Mutating a nanobody against a ribonuclease P protein

One isoleucine on a helix of the target is touched by all three binding loops of the starting nanobody. A pair of arginines and a tyrosine sit on strands nearby, so the site offers both greasy surface and positive charge. The target is the protein component of ribonuclease P from a Parcubacteria group bacterium.

Target sequence: MLAKKYRLAKEKDFKKIIASGRSFFSPSFRLRYLATNLDFSRLAVIVSAKISKKATVRNRLKRQMREIIRLNLKQIKPGYDILVYFKNQALGKDYHELEQEFISALKKLRLV

Starting nanobody: QVQLQESGGGLVQAGGSLTLSCAVSGLISDDVFIGWFRQAPGKEREFVAAILLILGLKYYTDSVKGRFTISRDNAKNTVFLQMNSLKPEDTAVYYCAAQDGEYGNYSSDPNQYNYWGQGTQVTVSS

In silico complex, binder last:
Amino acid sequence: MLAKKYRLAKEKDFKKIIASGRSFFSPSFRLRYLATNLDFSRLAVIVSAKISKKATVRNRLKRQMREIIRLNLKQIKPGYDILVYFKNQALGKDYHELEQEFISALKKLRLV
Amino acid sequence: QVQLQESGGGLVQAGGSLTLSCAVSGLISDDVFIGWFRQAPGKEREFVAAILLILGLKYYTDSVKGRFTISRDNAKNTVFLQMNSLKPEDTAVYYCAAQDGEYGNYSSDPNQYNYWGQGTQVTVSS
């Protein structure tokens, strides 16, 4: 799946993004992002229990988004930490709709 | 409509402990902060701690680090402030506060919080 070096995992890194990062909103996502000194970007996918109480639904959304990220990773500008939050409207969208919306958001932010 | 109600205040001797509770209802999102603030007589409200509900990330003002712990119980929609090693200078009315809407940003500024409880008095005697 997505290689470990491209995953945000440490609490310290999350706290920096939450305290100092910028936000971008689309119908299906909230993106929080923060510039880093790394020569690559790292991403995390967040699905709240308020989106769905069913773990199977949340895990499916996470898997879909991680695949979208993996297949587009070469296009993503290096040097950013990015949190990808699902919003309720994501539940009604398929893989291609989510991919198009995600890439469009990244283009607007000049991260691709 | 977001509603907040604090409880658990009281009189305690220096070195003692208290747990404050904040019952929260009406939130439409967990991508928001719930904060604890306090106000001593003659002073402005000051930040104590905050928790980002969706990720459980916790933030503290320097003077309470190591002594106070913010936490939550999502099943009961309750946020807690465990206060240990209390000092007379912790004496204040403690307020629980919440951000408005679907999304919030970290802030220690009380003006960035839209909903407030009525407060609970904490008095720490020497």

Residues are numbered sequentially along each chain, with no antibody numbering scheme. Nothing here is measured in a lab, and every structure and outcome is a computed prediction. Each candidate is made from, and compared with, the best design so far, called the parent. Mutations are always in the nanobody.

The isoleucine is the target's I18, and the arginines are its R30 and R32. At the start, the nanobody's CDR1 reaches the arginines with D31, CDR2 lies across the target's hydrophobic residues, and CDR3 meets both I18 and the arginines.

The first candidate combines Y103T and S108T in CDR3, for a predicted gain. The tyrosine lies against the target's F25, R30 and K87, whereas the smaller threonine only grazes R30. Position 108 has no lasting contact in either form. The large ring appears dispensable, though the contacts do not explain the gain and neither mutation can claim it alone. Both are carried forward.

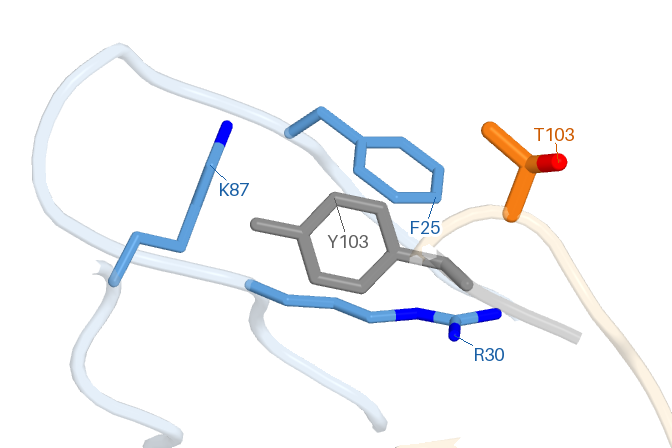
Y103T beside the target's F25, R30 and K87, with the old side chain in gray, the new one in orange and target residues in blue. Dashes in these pictures mark polar contacts in a single prediction; only those that persist from model to model count as bonds in the text.

D30Y in CDR1 with L57M in CDR2 is predicted to be very damaging. In the parent, D30 hydrogen bonds to the target's S48 and rests against K50, while L57 nestles among the target's E11, F14, K15 and I18. The candidate cannot be placed reliably on the target, so its contacts are unknown and either mutation could be responsible. The parent stays.

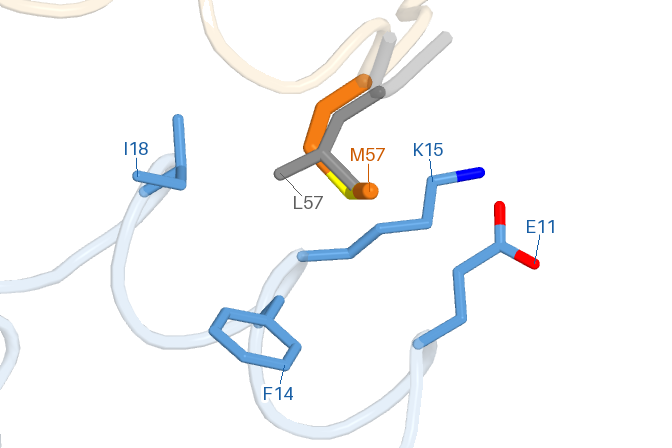
L57M with the target's E11, F14, K15 and I18.

Pairing D31W in CDR1 with L55F in CDR2 brings a large predicted loss. Both rings find plenty to touch: W31 meets the target's I18, R30, R32, L83 and Y85, and F55 adds F14, I18 and L83 to the leucine's contact with I46. But the aspartate's salt bridges to the target's arginines are gone. Extra hydrophobic contact may be a poor trade for that charge pairing, although the two mutations cannot be separated.

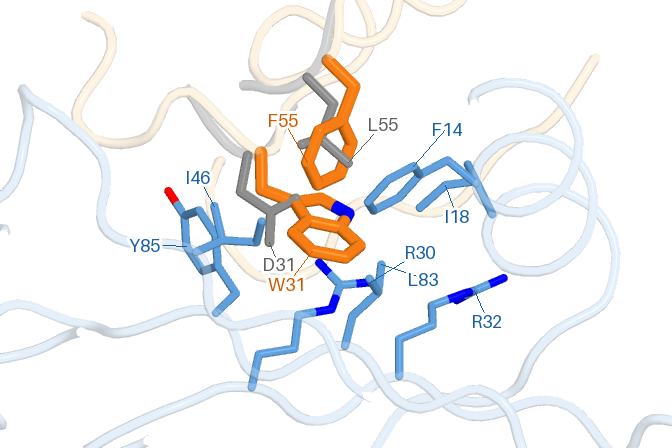
D31W and L55F among the target's F14, I18, R30, R32, I46, L83 and Y85.

L53V in CDR2 together with D109N in CDR3 is predicted to be advantageous. Neither position holds a contact with the target, before or after. Elsewhere, the nanobody's G101 backbone gains hydrogen bonds to the target's R30 and R32, and N105 settles against I18. A few contacts lapse, including the hydrogen bond from the nanobody's Y59 to the target's K15 backbone. The benefit may come indirectly, through the way the loops sit, and both mutations join the parent.

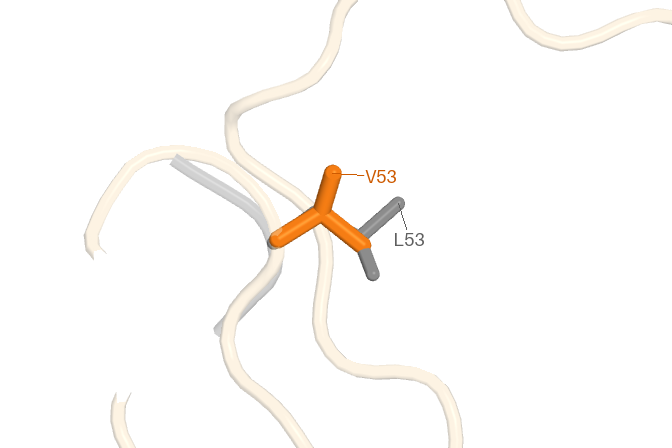
L53V, with no target residue close enough to be drawn.

The CDR1 pair D30M and D31T is predicted to be very harmful. M30 still touches the target's S48 but loses the hydrogen bond. T31 hydrogen bonds to the target's R30 and leans on Y85, in place of salt bridges to R30 and R32. Removing both negative charges beside such a basic surface is a plausible cause, and the parent is kept.

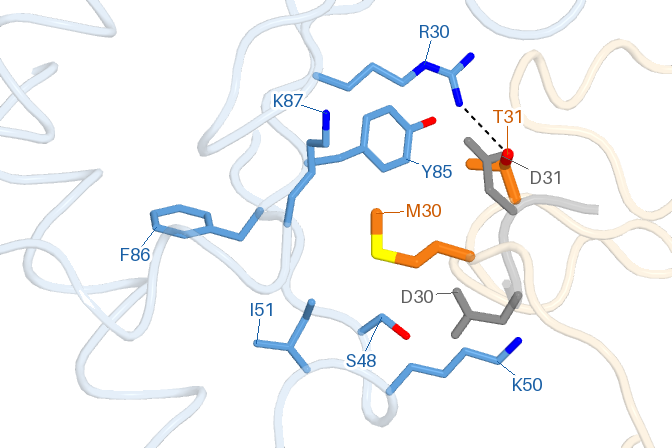
D30M and D31T near the target's R30, S48, K50 and Y85.

D30T alone gives a predicted loss. Threonine preserves the hydrogen bond to the target's S48 but gives up the contact with K50, and the nanobody's G101 backbone lets go of the target's arginines. The hydrogen bond by itself seems insufficient. Aspartate may suit this spot because it also brings a negative charge close to the lysine.

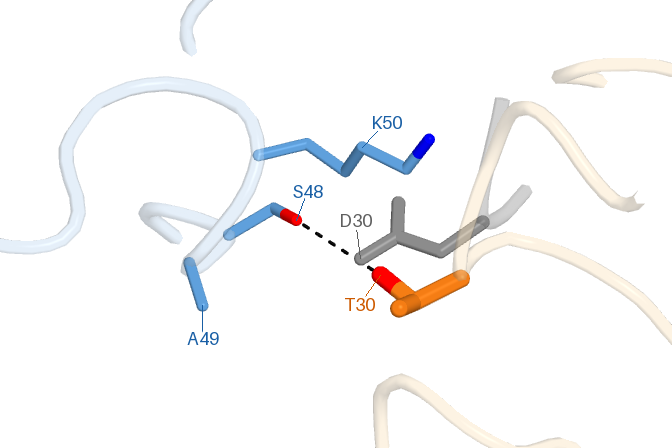
D30T next to the target's S48, A49 and K50.

Next come Y59E in CDR2 and N105D in CDR3, and the predicted loss is large. Both acids form salt bridges, E59 with the target's K15 and D105 with its R30 and R32. The asparagine, however, lies against the target's I18 and A19 and hydrogen bonds to R32 and the backbone of A19 and G21. That fit is lost, as is the backbone bond between the nanobody's Y106 and the target's I18. New salt bridges do not guarantee a better design.

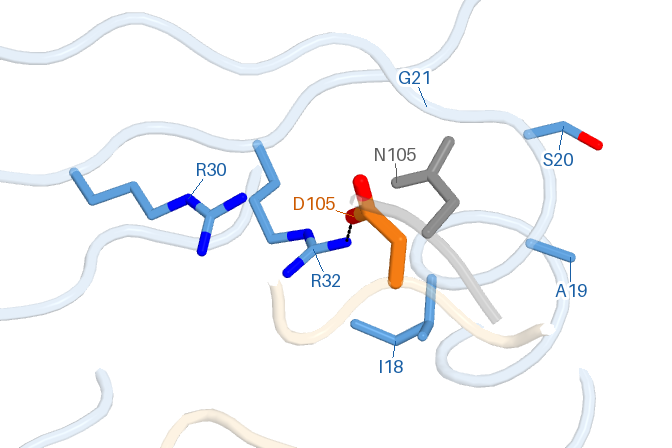
N105D with the target's I18, A19, G21, R30 and R32.

G101Y with Y106T, both in CDR3, is predicted to be harmful. In the parent, G101 hydrogen bonds to the target's arginines through its backbone, while Y106 covers the target's I18 and A19 and bonds to the I18 backbone. Neither replacement keeps a stable contact. The loop seems to loosen on both the strand and the helix, and either mutation could contribute.

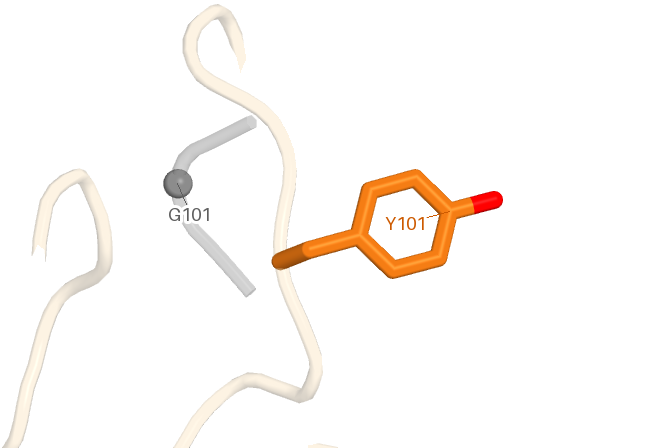
G101Y, with the old nanobody laid onto the new pose and no target residue near enough to draw.

On its own, G101L is a predicted loss. The backbone hydrogen bonds to the target's R30 and R32 survive, so the contacts do not account for the result. Glycine can adopt backbone shapes that strain other residues, and this stretch of CDR3 may benefit from that freedom.

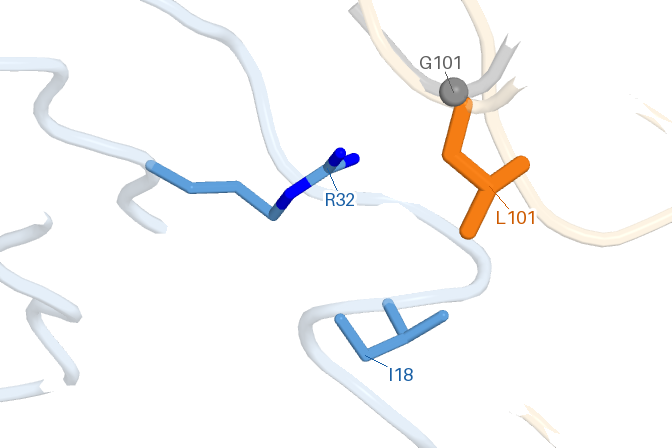
G101L near the target's I18 and R32.

The single mutation N105E is predicted to be damaging. Like the earlier aspartate, glutamate forms salt bridges with the target's R30 and R32 and abandons I18, A19 and the backbone hydrogen bonds. The nanobody's D31 also loses its bridge to R32. Asparagine's amide can donate hydrogen bonds, which a charged carboxylate cannot, and that probably suits the target's backbone here.

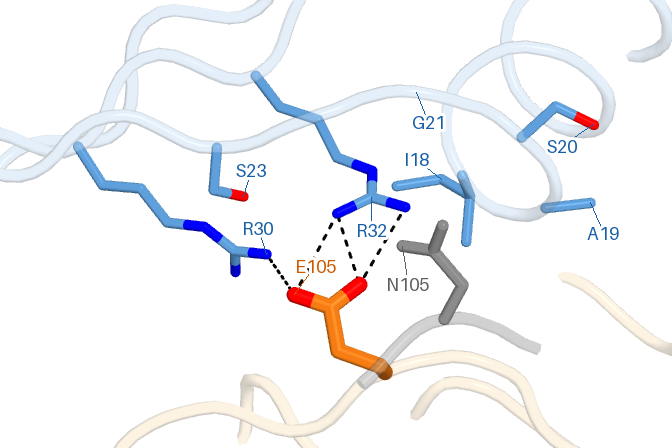
N105E among the target's I18, A19, G21, R30 and R32.

Combining Y59E with E102D in CDR3 leads to a large predicted loss. E59 still touches the target's K15, this time without a salt bridge, and D102 keeps the glutamate's backbone bond to the target's R30. The nanobody's L55 slips off the target's I18, and G101 releases the arginines. Both candidates carrying Y59E fare badly, which casts suspicion on it without isolating it.

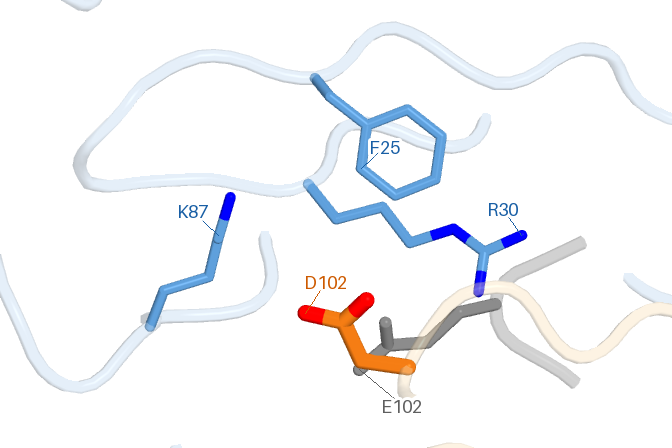
E102D beside the target's F25, R30 and K87.

F33L in CDR1 plus I54D in CDR2 is predicted to be severely damaging. The parent's F33 rests on the target's I18, and its I54 fits against the target's I46, S48 and Y85. No trustworthy arrangement of the complex emerges for the candidate. Burying a charge on that largely hydrophobic patch would probably be costly, but the smaller side chain at 33 may matter too.

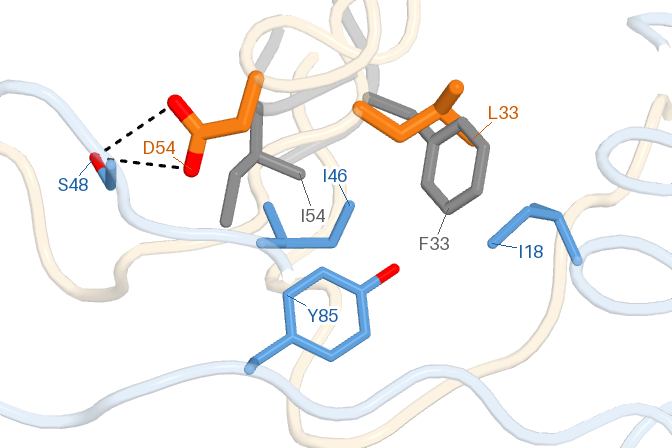
I54D and F33L with the target's I18, I46, S48 and Y85.

For G104Y in CDR3, the prediction is a loss. Glycine and tyrosine alike only brush the target's R30 and R32, so the ring adds nothing useful, while the nanobody's G101 loses its bond to R32. A bulky side chain here may disturb the way the loop presents its backbone.

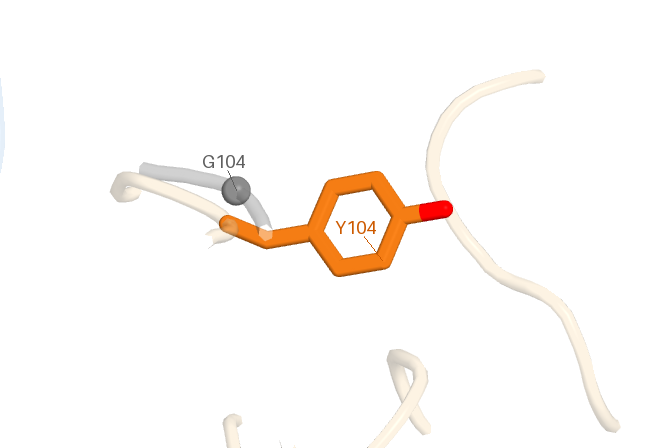
G104Y, with no target residue within drawing range.

Y59N by itself is predicted to be very harmful. The tyrosine lies against the target's K15, and the shorter asparagine makes no lasting contact. The nanobody's L55, G101 and N105 also lose contacts, with the target's I18, R32 and A19 backbone respectively. A broad ring against the lysine's hydrocarbon stem may help seat the whole nanobody, which would fit the Y59E results as well.

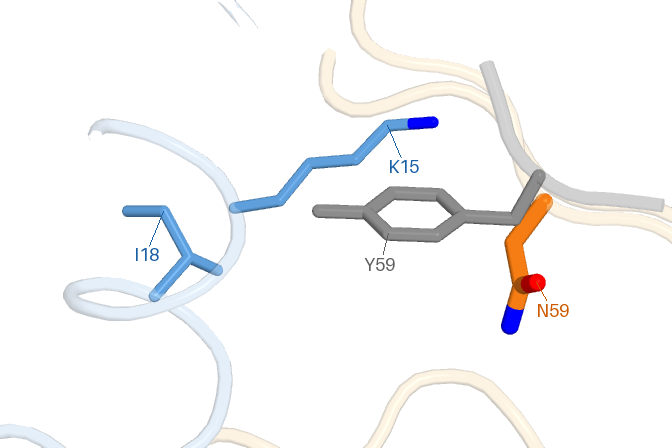
Y59N near the target's K15 and I18.

Q99K in CDR3 is predicted to be helpful. Neither glutamine nor lysine holds a contact with the target. The nanobody's E102 comes to rest against the target's R30, while the salt bridge from D31 to the target's R32 and the bond from G101 to R30 disappear. These shifts do not clearly explain the gain, which may reflect a change in loop shape. Q99K is carried forward.

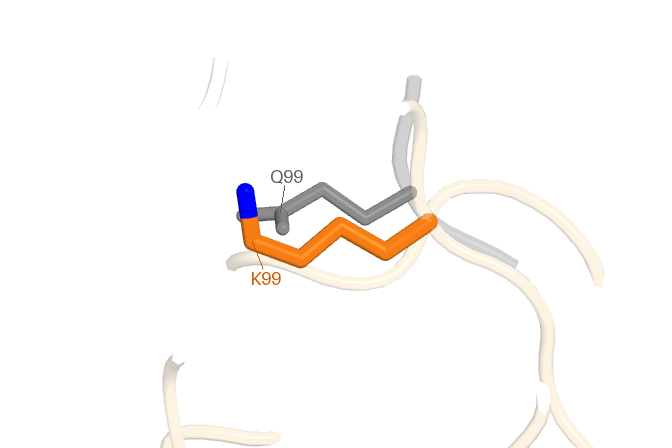
Q99K, with no target residue nearby to draw.

A large predicted loss follows from L52W in CDR2 with G101E in CDR3. Tryptophan touches the target's I18 just as leucine does, but the nanobody's L55 loses its own hold on I18, perhaps through crowding. E101 only skims the target's R30 and lacks the glycine's backbone bond to R32, and G104 loses its bond to R32 too. Either mutation could be the cause.

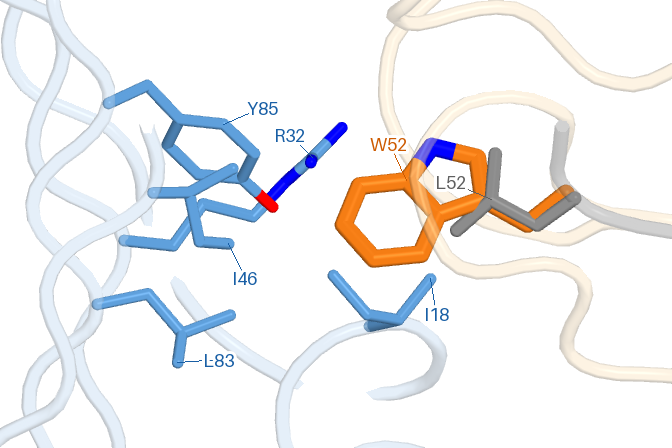
L52W among the target's I18, R32, I46, L83 and Y85.

F33L, now without a partner, is predicted to be strongly damaging. Leucine fails to keep the phenylalanine's contact with the target's I18. The nanobody's Y106 also loses both its side-chain contact and its backbone bond with I18, and G101 loses R32. The ring may therefore support CDR3 as well as touching the target, a job that a smaller hydrophobic residue does poorly.

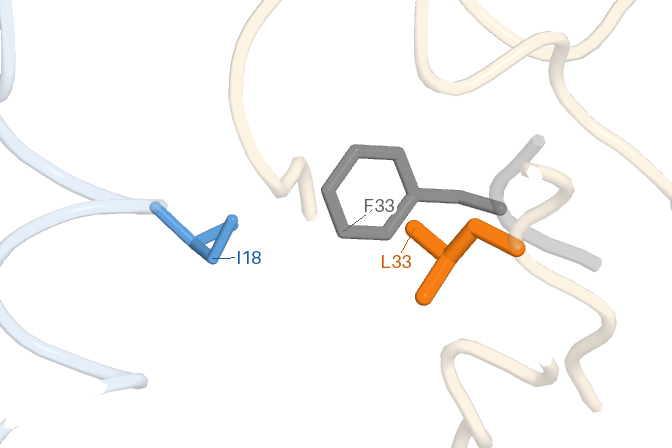
F33L next to the target's I18.

L57R with K58W, both in CDR2, gives a large predicted loss. In the parent, L57 sits against the target's E11, F14 and K15, and the K58 backbone hydrogen bonds to K15. The candidate's position on the target is too uncertain to read contacts from. Arginine may be ill suited to a spot beside a phenylalanine and a lysine, but the tryptophan could equally be responsible.

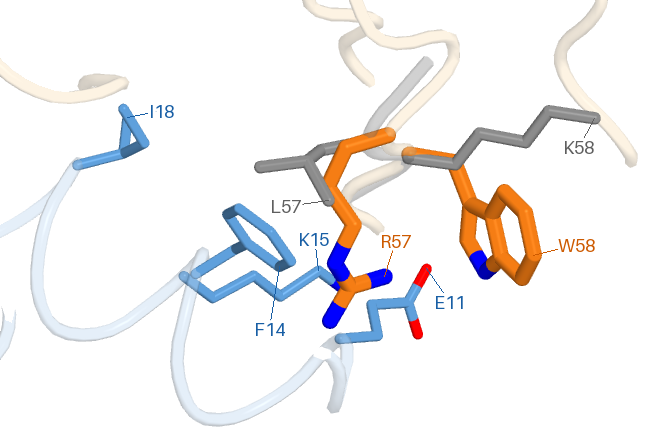
L57R and K58W, laid onto the earlier design's pose, with the target's E11, F14, K15 and I18.

The best design overall is the Q99K candidate, carrying L53V, Q99K, Y103T, S108T and D109N. It is a large predicted gain over the start, and its interface is modelled with confidence. Of the five mutated residues, only T103 touches the target, at F25.

Final nanobody: QVQLQESGGGLVQAGGSLTLSCAVSGLISDDVFIGWFRQAPGKEREFVAAILVILGLKYYTDSVKGRFTISRDNAKNTVFLQMNSLKPEDTAVYYCAAKDGETGNYSTNPNQYNYWGQGTQVTVSS

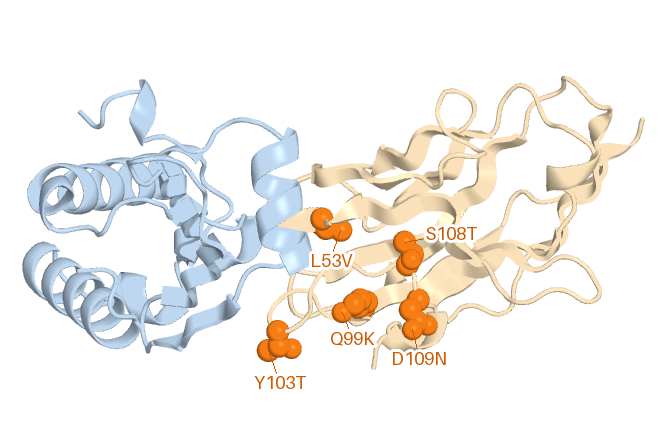
The final complex, with the target in pale blue, the nanobody in pale orange and the side chains that differ from the start as orange spheres.

The predictions favor a binder that surrounds the target's I18 with hydrophobic side chains, here F33, L52, L55 and Y106, with the clearest case for an aromatic ring at 33. They also favor tyrosine at 59 against the target's K15, a neutral amide at 105 by the target's A19, and aspartate at 30 by the target's S48 and K50. The target's R30 and R32 appear well served by D31 and by the backbone of a CDR3 with glycines at 101 and 104. The nanobody's I54 on the target's I46 and Y85, and its L57 on F14, also look worth keeping, though these two and D31 are changed only in pairs.

The predictions argue against shrinking the rings at 33 or 59, adding bulk at the two glycines, or putting an acid at 105 for the sake of salt bridges. The gains they favor come from mutations at the edge of the interface or outside it, with the central side chains left in place.